Reading a nanobody interface with a putative quinol monooxygenase

The target is a putative quinol monooxygenase from Ilumatobacter, possibly one domain of the full protein, and the binder is a nanobody.

Target sequence: MSKVSVIAKITANEGQRSDMIAAMGTMMEHVEANEPDTLKYILMEDGQDDDVVWMYEEYTDDEAFQAHGTSDTMKELGAALRPYAAGRPQVIVCNPVRGKGL

Starting nanobody: EVQLQESGGGLVQAGGSLRLSCAASGSTSSILLVGWYRQAPGKQREVVAVITRSGRTTYVDSVKGRFTISRDNAKNTVYLQMNSLKPEDTAVYYCNVVIYDPFAESEWGKGTLVTVSS

The site on the target combines a helical stretch from Asp62 to Arg82, strand residues including Val6, Glu57 and Tyr59, and a loop bearing Arg88 and Pro89. The nanobody meets it mainly through its three binding loops, CDR1, CDR2 and CDR3. Residues are numbered sequentially along each chain, without an antibody numbering scheme, and every substitution is in the binder. All structures and outcomes here are computed, and none has been checked by experiment. Each candidate is built on the running best, initially the starting nanobody, and compared with it.

The first candidate's substitutions, Tyr100→Phe and Pro102→Ile in CDR3, compromise predicted affinity for the target. Tyr100 lies against target Val6, Phe65, His68, Gly69 and Met74, and hydrogen-bonds to Glu57, Tyr59 and His68. Phenylalanine keeps most of the packing but, lacking the hydroxyl, loses those bonds. Ile102 keeps proline's contacts with target Met74 and Pro89 and adds Leu81. The missing hydroxyl is the likelier cause, though the two changes are not separated.

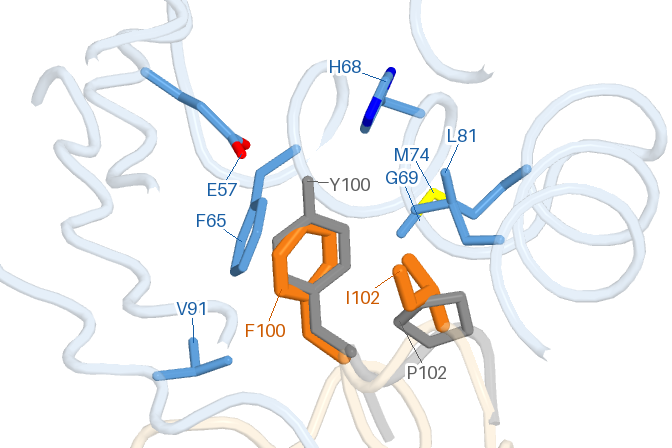
Tyr100→Phe and Pro102→Ile near target Glu57, His68 and Leu81, with old side chains gray, new ones orange and target residues blue. Here and below, any dashes link polar atoms that lie close in one sampled model; the text goes by what most predictions agree on, which may be fewer bonds.

With Ser30→Thr in CDR1 and Ala104→Ser in CDR3, the binder is predicted to outperform the running best. Ser30 only grazes target Val93, whereas threonine packs against Val91, plausibly through its extra methyl group. Position 104 just brushes target Arg88 either way. The contacts point toward Thr30 without isolating it, and both substitutions are carried forward.

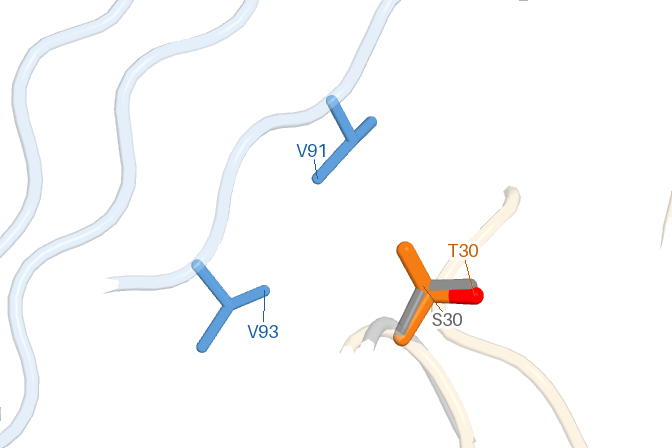
Ser30→Thr beside target Val91 and Val93.

Predicted affinity following Thr52→Gln in CDR2 and Pro102→Leu is roughly maintained. Gln52 keeps threonine's contact with target Gln66 and adds a hydrogen bond, while binder Leu33 loses hold of that residue. Leu102 exchanges target Met74 for Ile10 and Leu77, retaining Pro89. This nonpolar patch seems to have room for a larger side chain, but the pair brings no clear gain and is dropped.

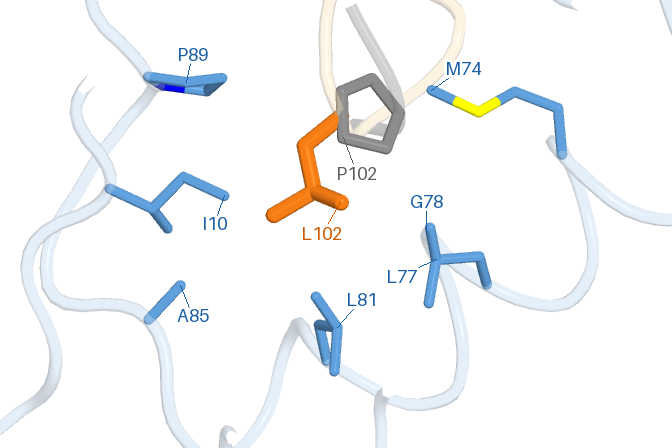
Pro102→Leu among target Ile10, Met74, Leu77 and Pro89.

For the candidate with Leu32→Phe, Tyr100→Leu and Phe103→Ser, predicted affinity declines sharply. No reliable bound arrangement emerges, so only the old contacts can guide us. Leu32 in CDR1 rests on target Phe65, Gly69 and Thr70, and Phe103 in CDR3 spreads across Gly78, Leu81, Arg82, Ala85, Arg88 and Pro89. Removing both CDR3 aromatic rings probably gives up much of the buried surface.

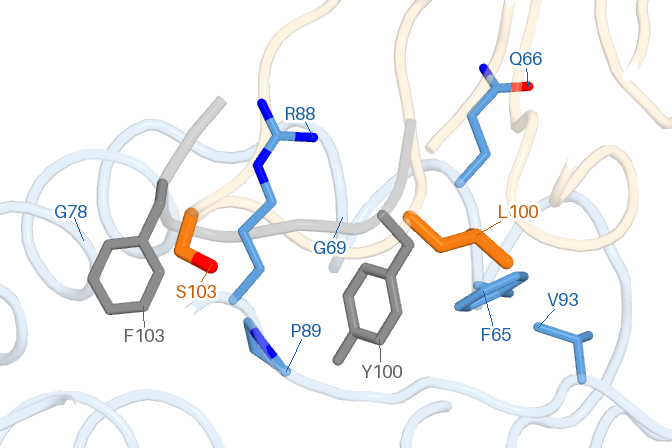
Tyr100→Leu and Phe103→Ser, overlaid on the earlier design's pose, near target Phe65, Gly78 and Pro89.

Once Leu33→Ile is in CDR1, affinity is expected to be about unchanged. Leucine touches target Gln66 and Thr70, and isoleucine, which branches nearer the backbone, reaches only Thr70. This particular Gln66 contact appears to matter little. The running best keeps leucine.

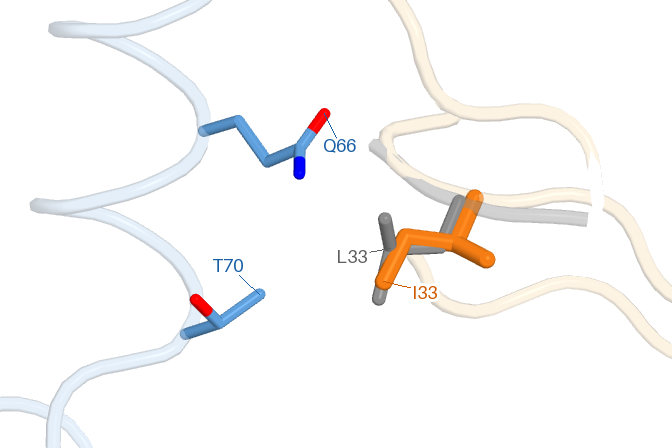
Leu33→Ile beside target Gln66 and Thr70.

The Tyr100→Leu and Glu105→Lys substitutions severely compromise modelled affinity. Of tyrosine's partners on the target, Leu100 retains only Phe65, and it cannot hydrogen-bond through its side chain. Glu105 in CDR3 merely skims target Lys75, and lysine finds no stable partner. The charge reversal may contribute, but the visible damage is at position 100.

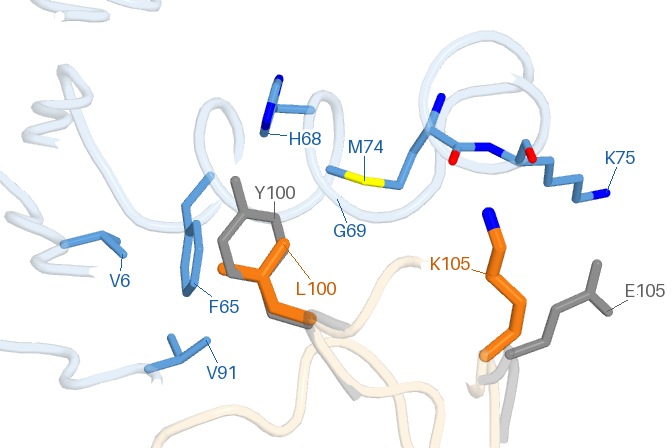
Tyr100→Leu and Glu105→Lys with target Phe65, His68 and Lys75.

With Ser54→Gly, Tyr100→His and Phe103→Tyr in place, the binder is predicted to fall far below the running best. Glycine forfeits the hydrogen bond from Ser54 in CDR2 to target Glu63. His100 still bonds to target Glu57 and touches Phe65, but loses tyrosine's other partners. Tyr103 gains target Gly87 while losing Leu81, Ala85 and a backbone hydrogen bond to Arg82. Each position gives something up, so the blame cannot be assigned.

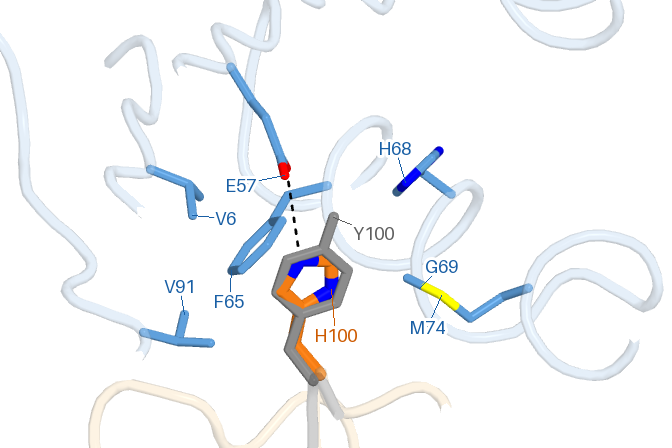
Tyr100→His among target Val6, Glu57, Phe65 and His68.

Computed affinity following Ser54→Thr, Tyr100→Met and Phe103→Asn decreases steeply. The candidate has no dependable placement on the target. Threonine keeps a hydroxyl, but flexible methionine offers neither tyrosine's ring nor its hydrogen bonding, and small, polar asparagine seems ill suited to the surface around target Leu81 and Pro89.

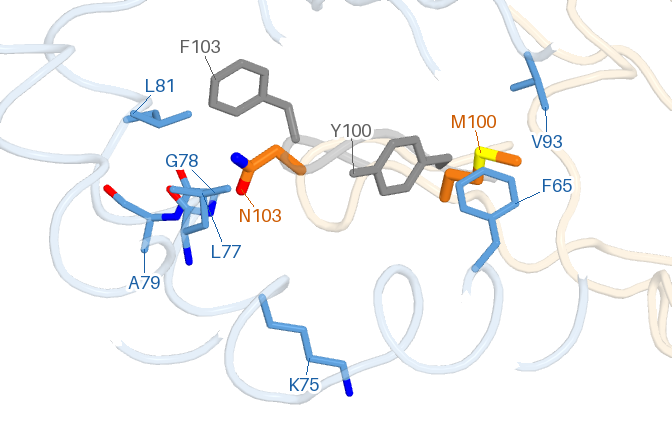
Tyr100→Met and Phe103→Asn, overlaid on the earlier design's pose, near target Phe65, Gly78 and Leu81.

For the candidate with Tyr100→His alone, predicted affinity declines. Histidine packs against target Val6 and Phe65 and bonds to Glu57, but the bonds to Tyr59 and His68 disappear, as does packing on His68, Gly69 and Met74. A smaller polar ring apparently cannot do all that tyrosine does. The drop is milder than when Gly54 and Tyr103 accompany it, suggesting that at least one of those has a cost of its own.

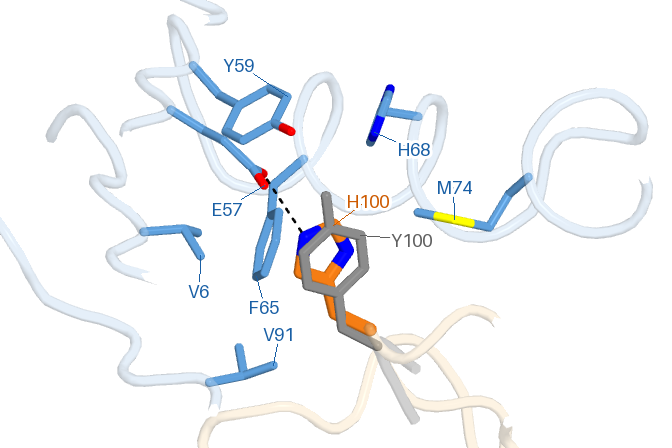
Tyr100→His with target Glu57, Tyr59, Phe65 and His68.

Once Thr57→Ile is in CDR2, affinity is expected to be higher. Neither side chain makes lasting contact with the target, so direct contacts do not explain the gain. Elsewhere, packing on target Gln66 passes from binder Leu33 and Thr52 to Leu32 and Arg53, and binder Ser54 settles against target Asp62. Isoleucine may subtly reposition the loop, although a similar shift around Gln66 also accompanies Tyr100→His. This candidate becomes the running best.

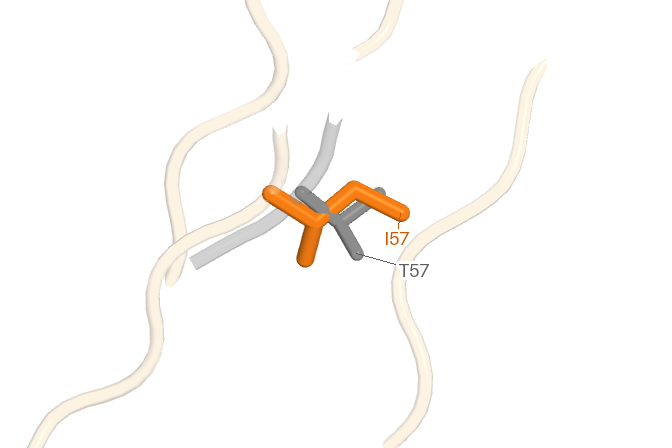
Thr57→Ile, with no target residue near enough to be drawn.

Together, Leu33→Val, Ser104→Asp and Ser106→Gly boost predicted affinity. Val33, like leucine by this stage, only grazes target Thr70. Asp104 comes just within reach of target Arg88, where serine has no regular contact, and position 106 in CDR3 has no steady partner before or after. Binder Glu105 gains a salt bridge to target Arg82, while binder Glu107 loses one to Arg88, Phe103 loses its backbone bond, and Pro102 leaves target Met74. Extra negative charge near these arginines may help, but this mixed exchange singles out no cause. All three substitutions are carried forward.

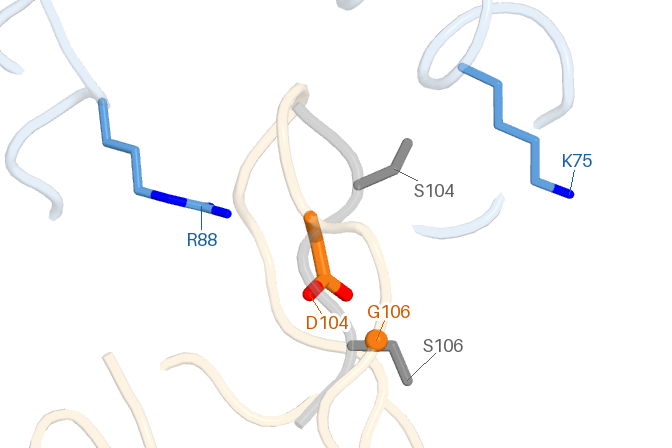
Ser104→Asp and Ser106→Gly with target Lys75 and Arg88.

With Asp101→Asn, Phe103→Tyr and Asp104→Phe in place, the binder is predicted to underperform the running best. Neutral Asn101 gives up aspartate's salt bridge to target Arg88 and touches Pro89 instead. Tyr103 trades target Arg82 for Gly87, and Phe104 finds nothing to hold. Removing both negative charges near Arg88 is a plausible explanation, though the added hydroxyl at position 103 may share responsibility.

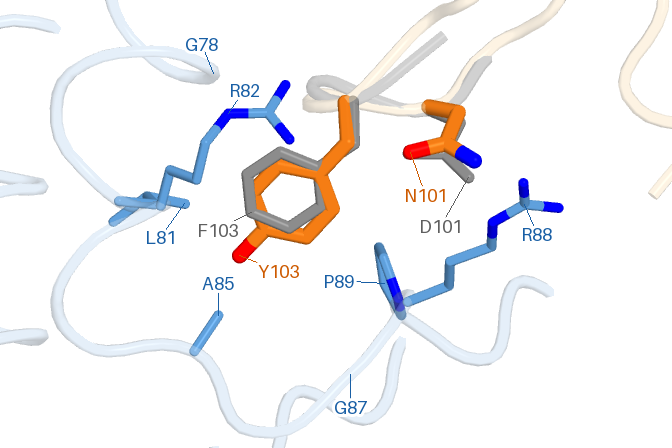
Phe103→Tyr and Asp101→Asn near target Arg82, Arg88 and Pro89.

Predicted affinity following Glu105→Asp is essentially maintained. The shorter side chain keeps its charge but loses the salt bridge to target Arg82. That bridge therefore looks dispensable, a reminder that a visible contact need not contribute much. Glutamate stays.

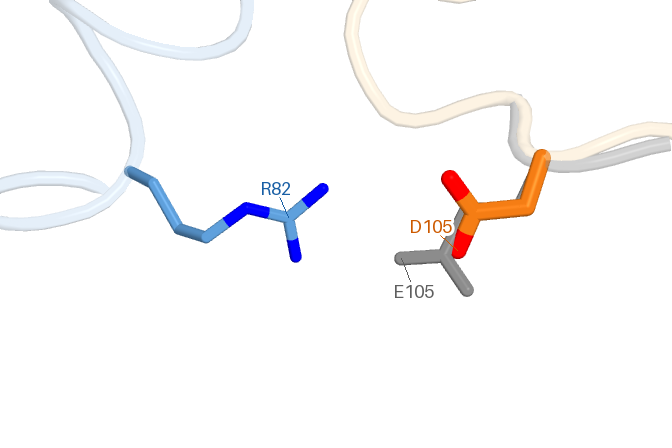
Glu105→Asp beside target Arg82.

For the candidate with Ser54→Asn and Tyr100→Ile, modelled affinity declines sharply. Ser54 by now hydrogen-bonds to target Glu63 and Gln66, whereas the larger asparagine only brushes them. Binder Leu32 and Arg53 also stop packing on Gln66. Ile100, like leucine earlier, holds only target Phe65. Both polar networks are lost, and either loss could be costly.

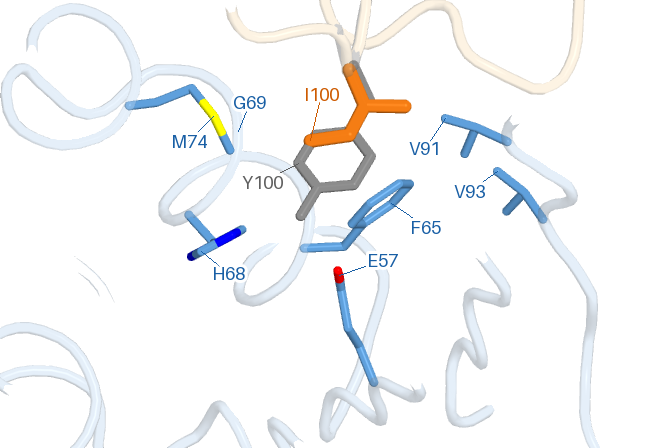
Tyr100→Ile among target Glu57, Phe65, His68 and Met74.

Once Ser29→Tyr, Arg53→Glu and Pro102→Ala are in the sequence, affinity is expected to be much lower. No convincing complex forms. In the running best, Arg53 in CDR2 makes a salt bridge to target Asp62 and packs on Phe65 and Gln66, so glutamate would probably turn attraction into repulsion. Alanine also offers target Leu77 and Pro89 less surface, and tyrosine adds bulk in CDR1 where Ser29 just reaches target Val93.

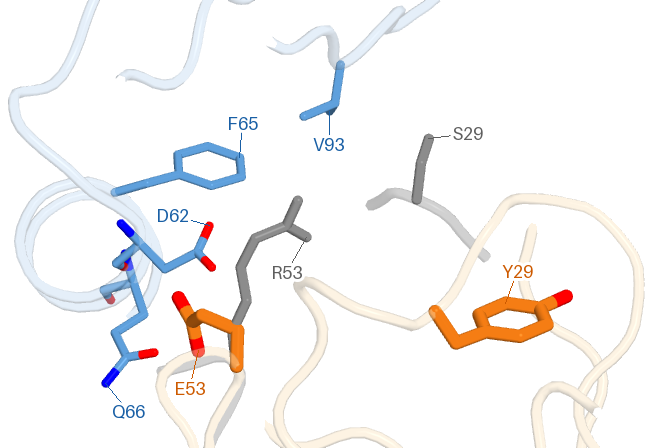
Arg53→Glu and Ser29→Tyr, overlaid on the earlier design's pose, near target Asp62, Phe65 and Val93.

The Ser29→Val, Asp101→Ser and Phe103→Glu substitutions heavily compromise predicted affinity. The binder's position is again uncertain. Ser101 cannot form the salt bridge to target Arg88, and Glu103 would put a charge where a ring covers target Leu81, Ala85 and Pro89. The nearby arginines apparently do not compensate, and valine's contribution is unknown.

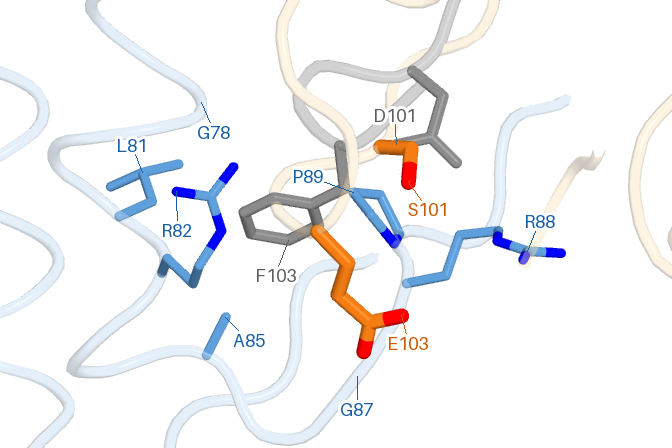
Phe103→Glu and Asp101→Ser with target Leu81, Arg88 and Pro89.

With Leu32→Phe, Tyr100→Leu and Phe103→Thr in place, the binder is predicted to trail the running best by a wide margin. As with the similar candidate carrying Ser103, no trustworthy arrangement results. Threonine is probably too small to replace the ring over target Leu81 and Pro89, and Leu100 lacks tyrosine's bonds to target Glu57, Tyr59 and His68. Phe32 is never tested apart from such losses, so its own effect remains open.

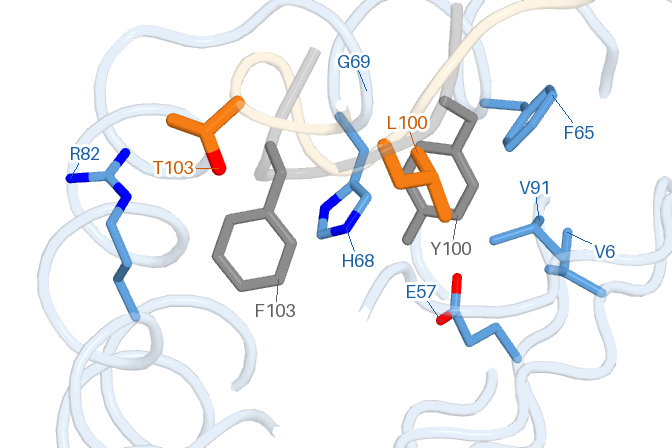
Tyr100→Leu and Phe103→Thr with target Glu57, Phe65, His68 and Arg82.

The best design overall carries Ser30→Thr, Leu33→Val, Thr57→Ile, Ala104→Asp (by way of serine) and Ser106→Gly. It is predicted to bind far better than the starting nanobody, with a confidently modelled interface.

Final nanobody: EVQLQESGGGLVQAGGSLRLSCAASGSTSTILVVGWYRQAPGKQREVVAVITRSGRITYVDSVKGRFTISRDNAKNTVYLQMNSLKPEDTAVYYCNVVIYDPFDEGEWGKGTLVTVSS

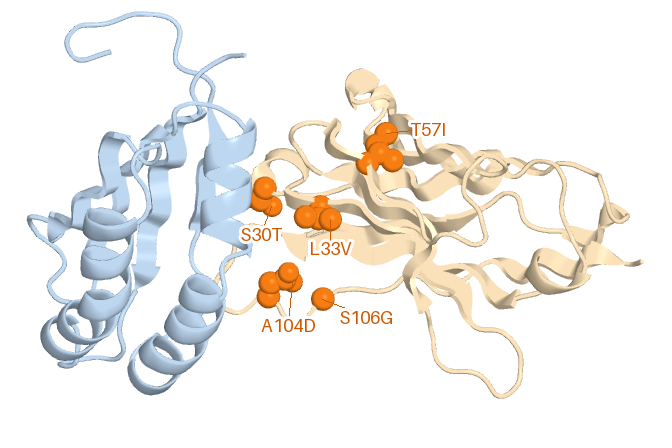
The whole final complex, with the target pale blue, the binder pale orange and side chains that differ from the start as orange spheres.

Against this target, the predictions favor keeping the central contacts and adjusting their surroundings. The clearest preference is for tyrosine at binder position 100, combining a ring against target Val6, Phe65 and Met74 with hydrogen bonds to Glu57, Tyr59 and His68. They also favor phenylalanine at 103 over target Leu81 and Pro89, and aspartate at 101 facing Arg88, although neither position is varied alone. On the same kind of evidence, CDR2 does best with positive Arg53 opposite target Asp62 and a small hydroxyl at 54 for Glu63 and Gln66, while binder Arg56 also pairs with Glu63.

Modest side chains complete the favored interface, with binder Thr30 on target Val91, binder Leu32 along target Phe65 to Thr70, and a nonpolar residue at 102 against target Pro89. Binder positions 33 and 105 tolerate conservative changes, and isoleucine is favored at 57 without touching the target. The predictions argue against replacing Tyr100, making position 103 small or polar, removing negative charge near target Arg88, or placing it opposite target Asp62.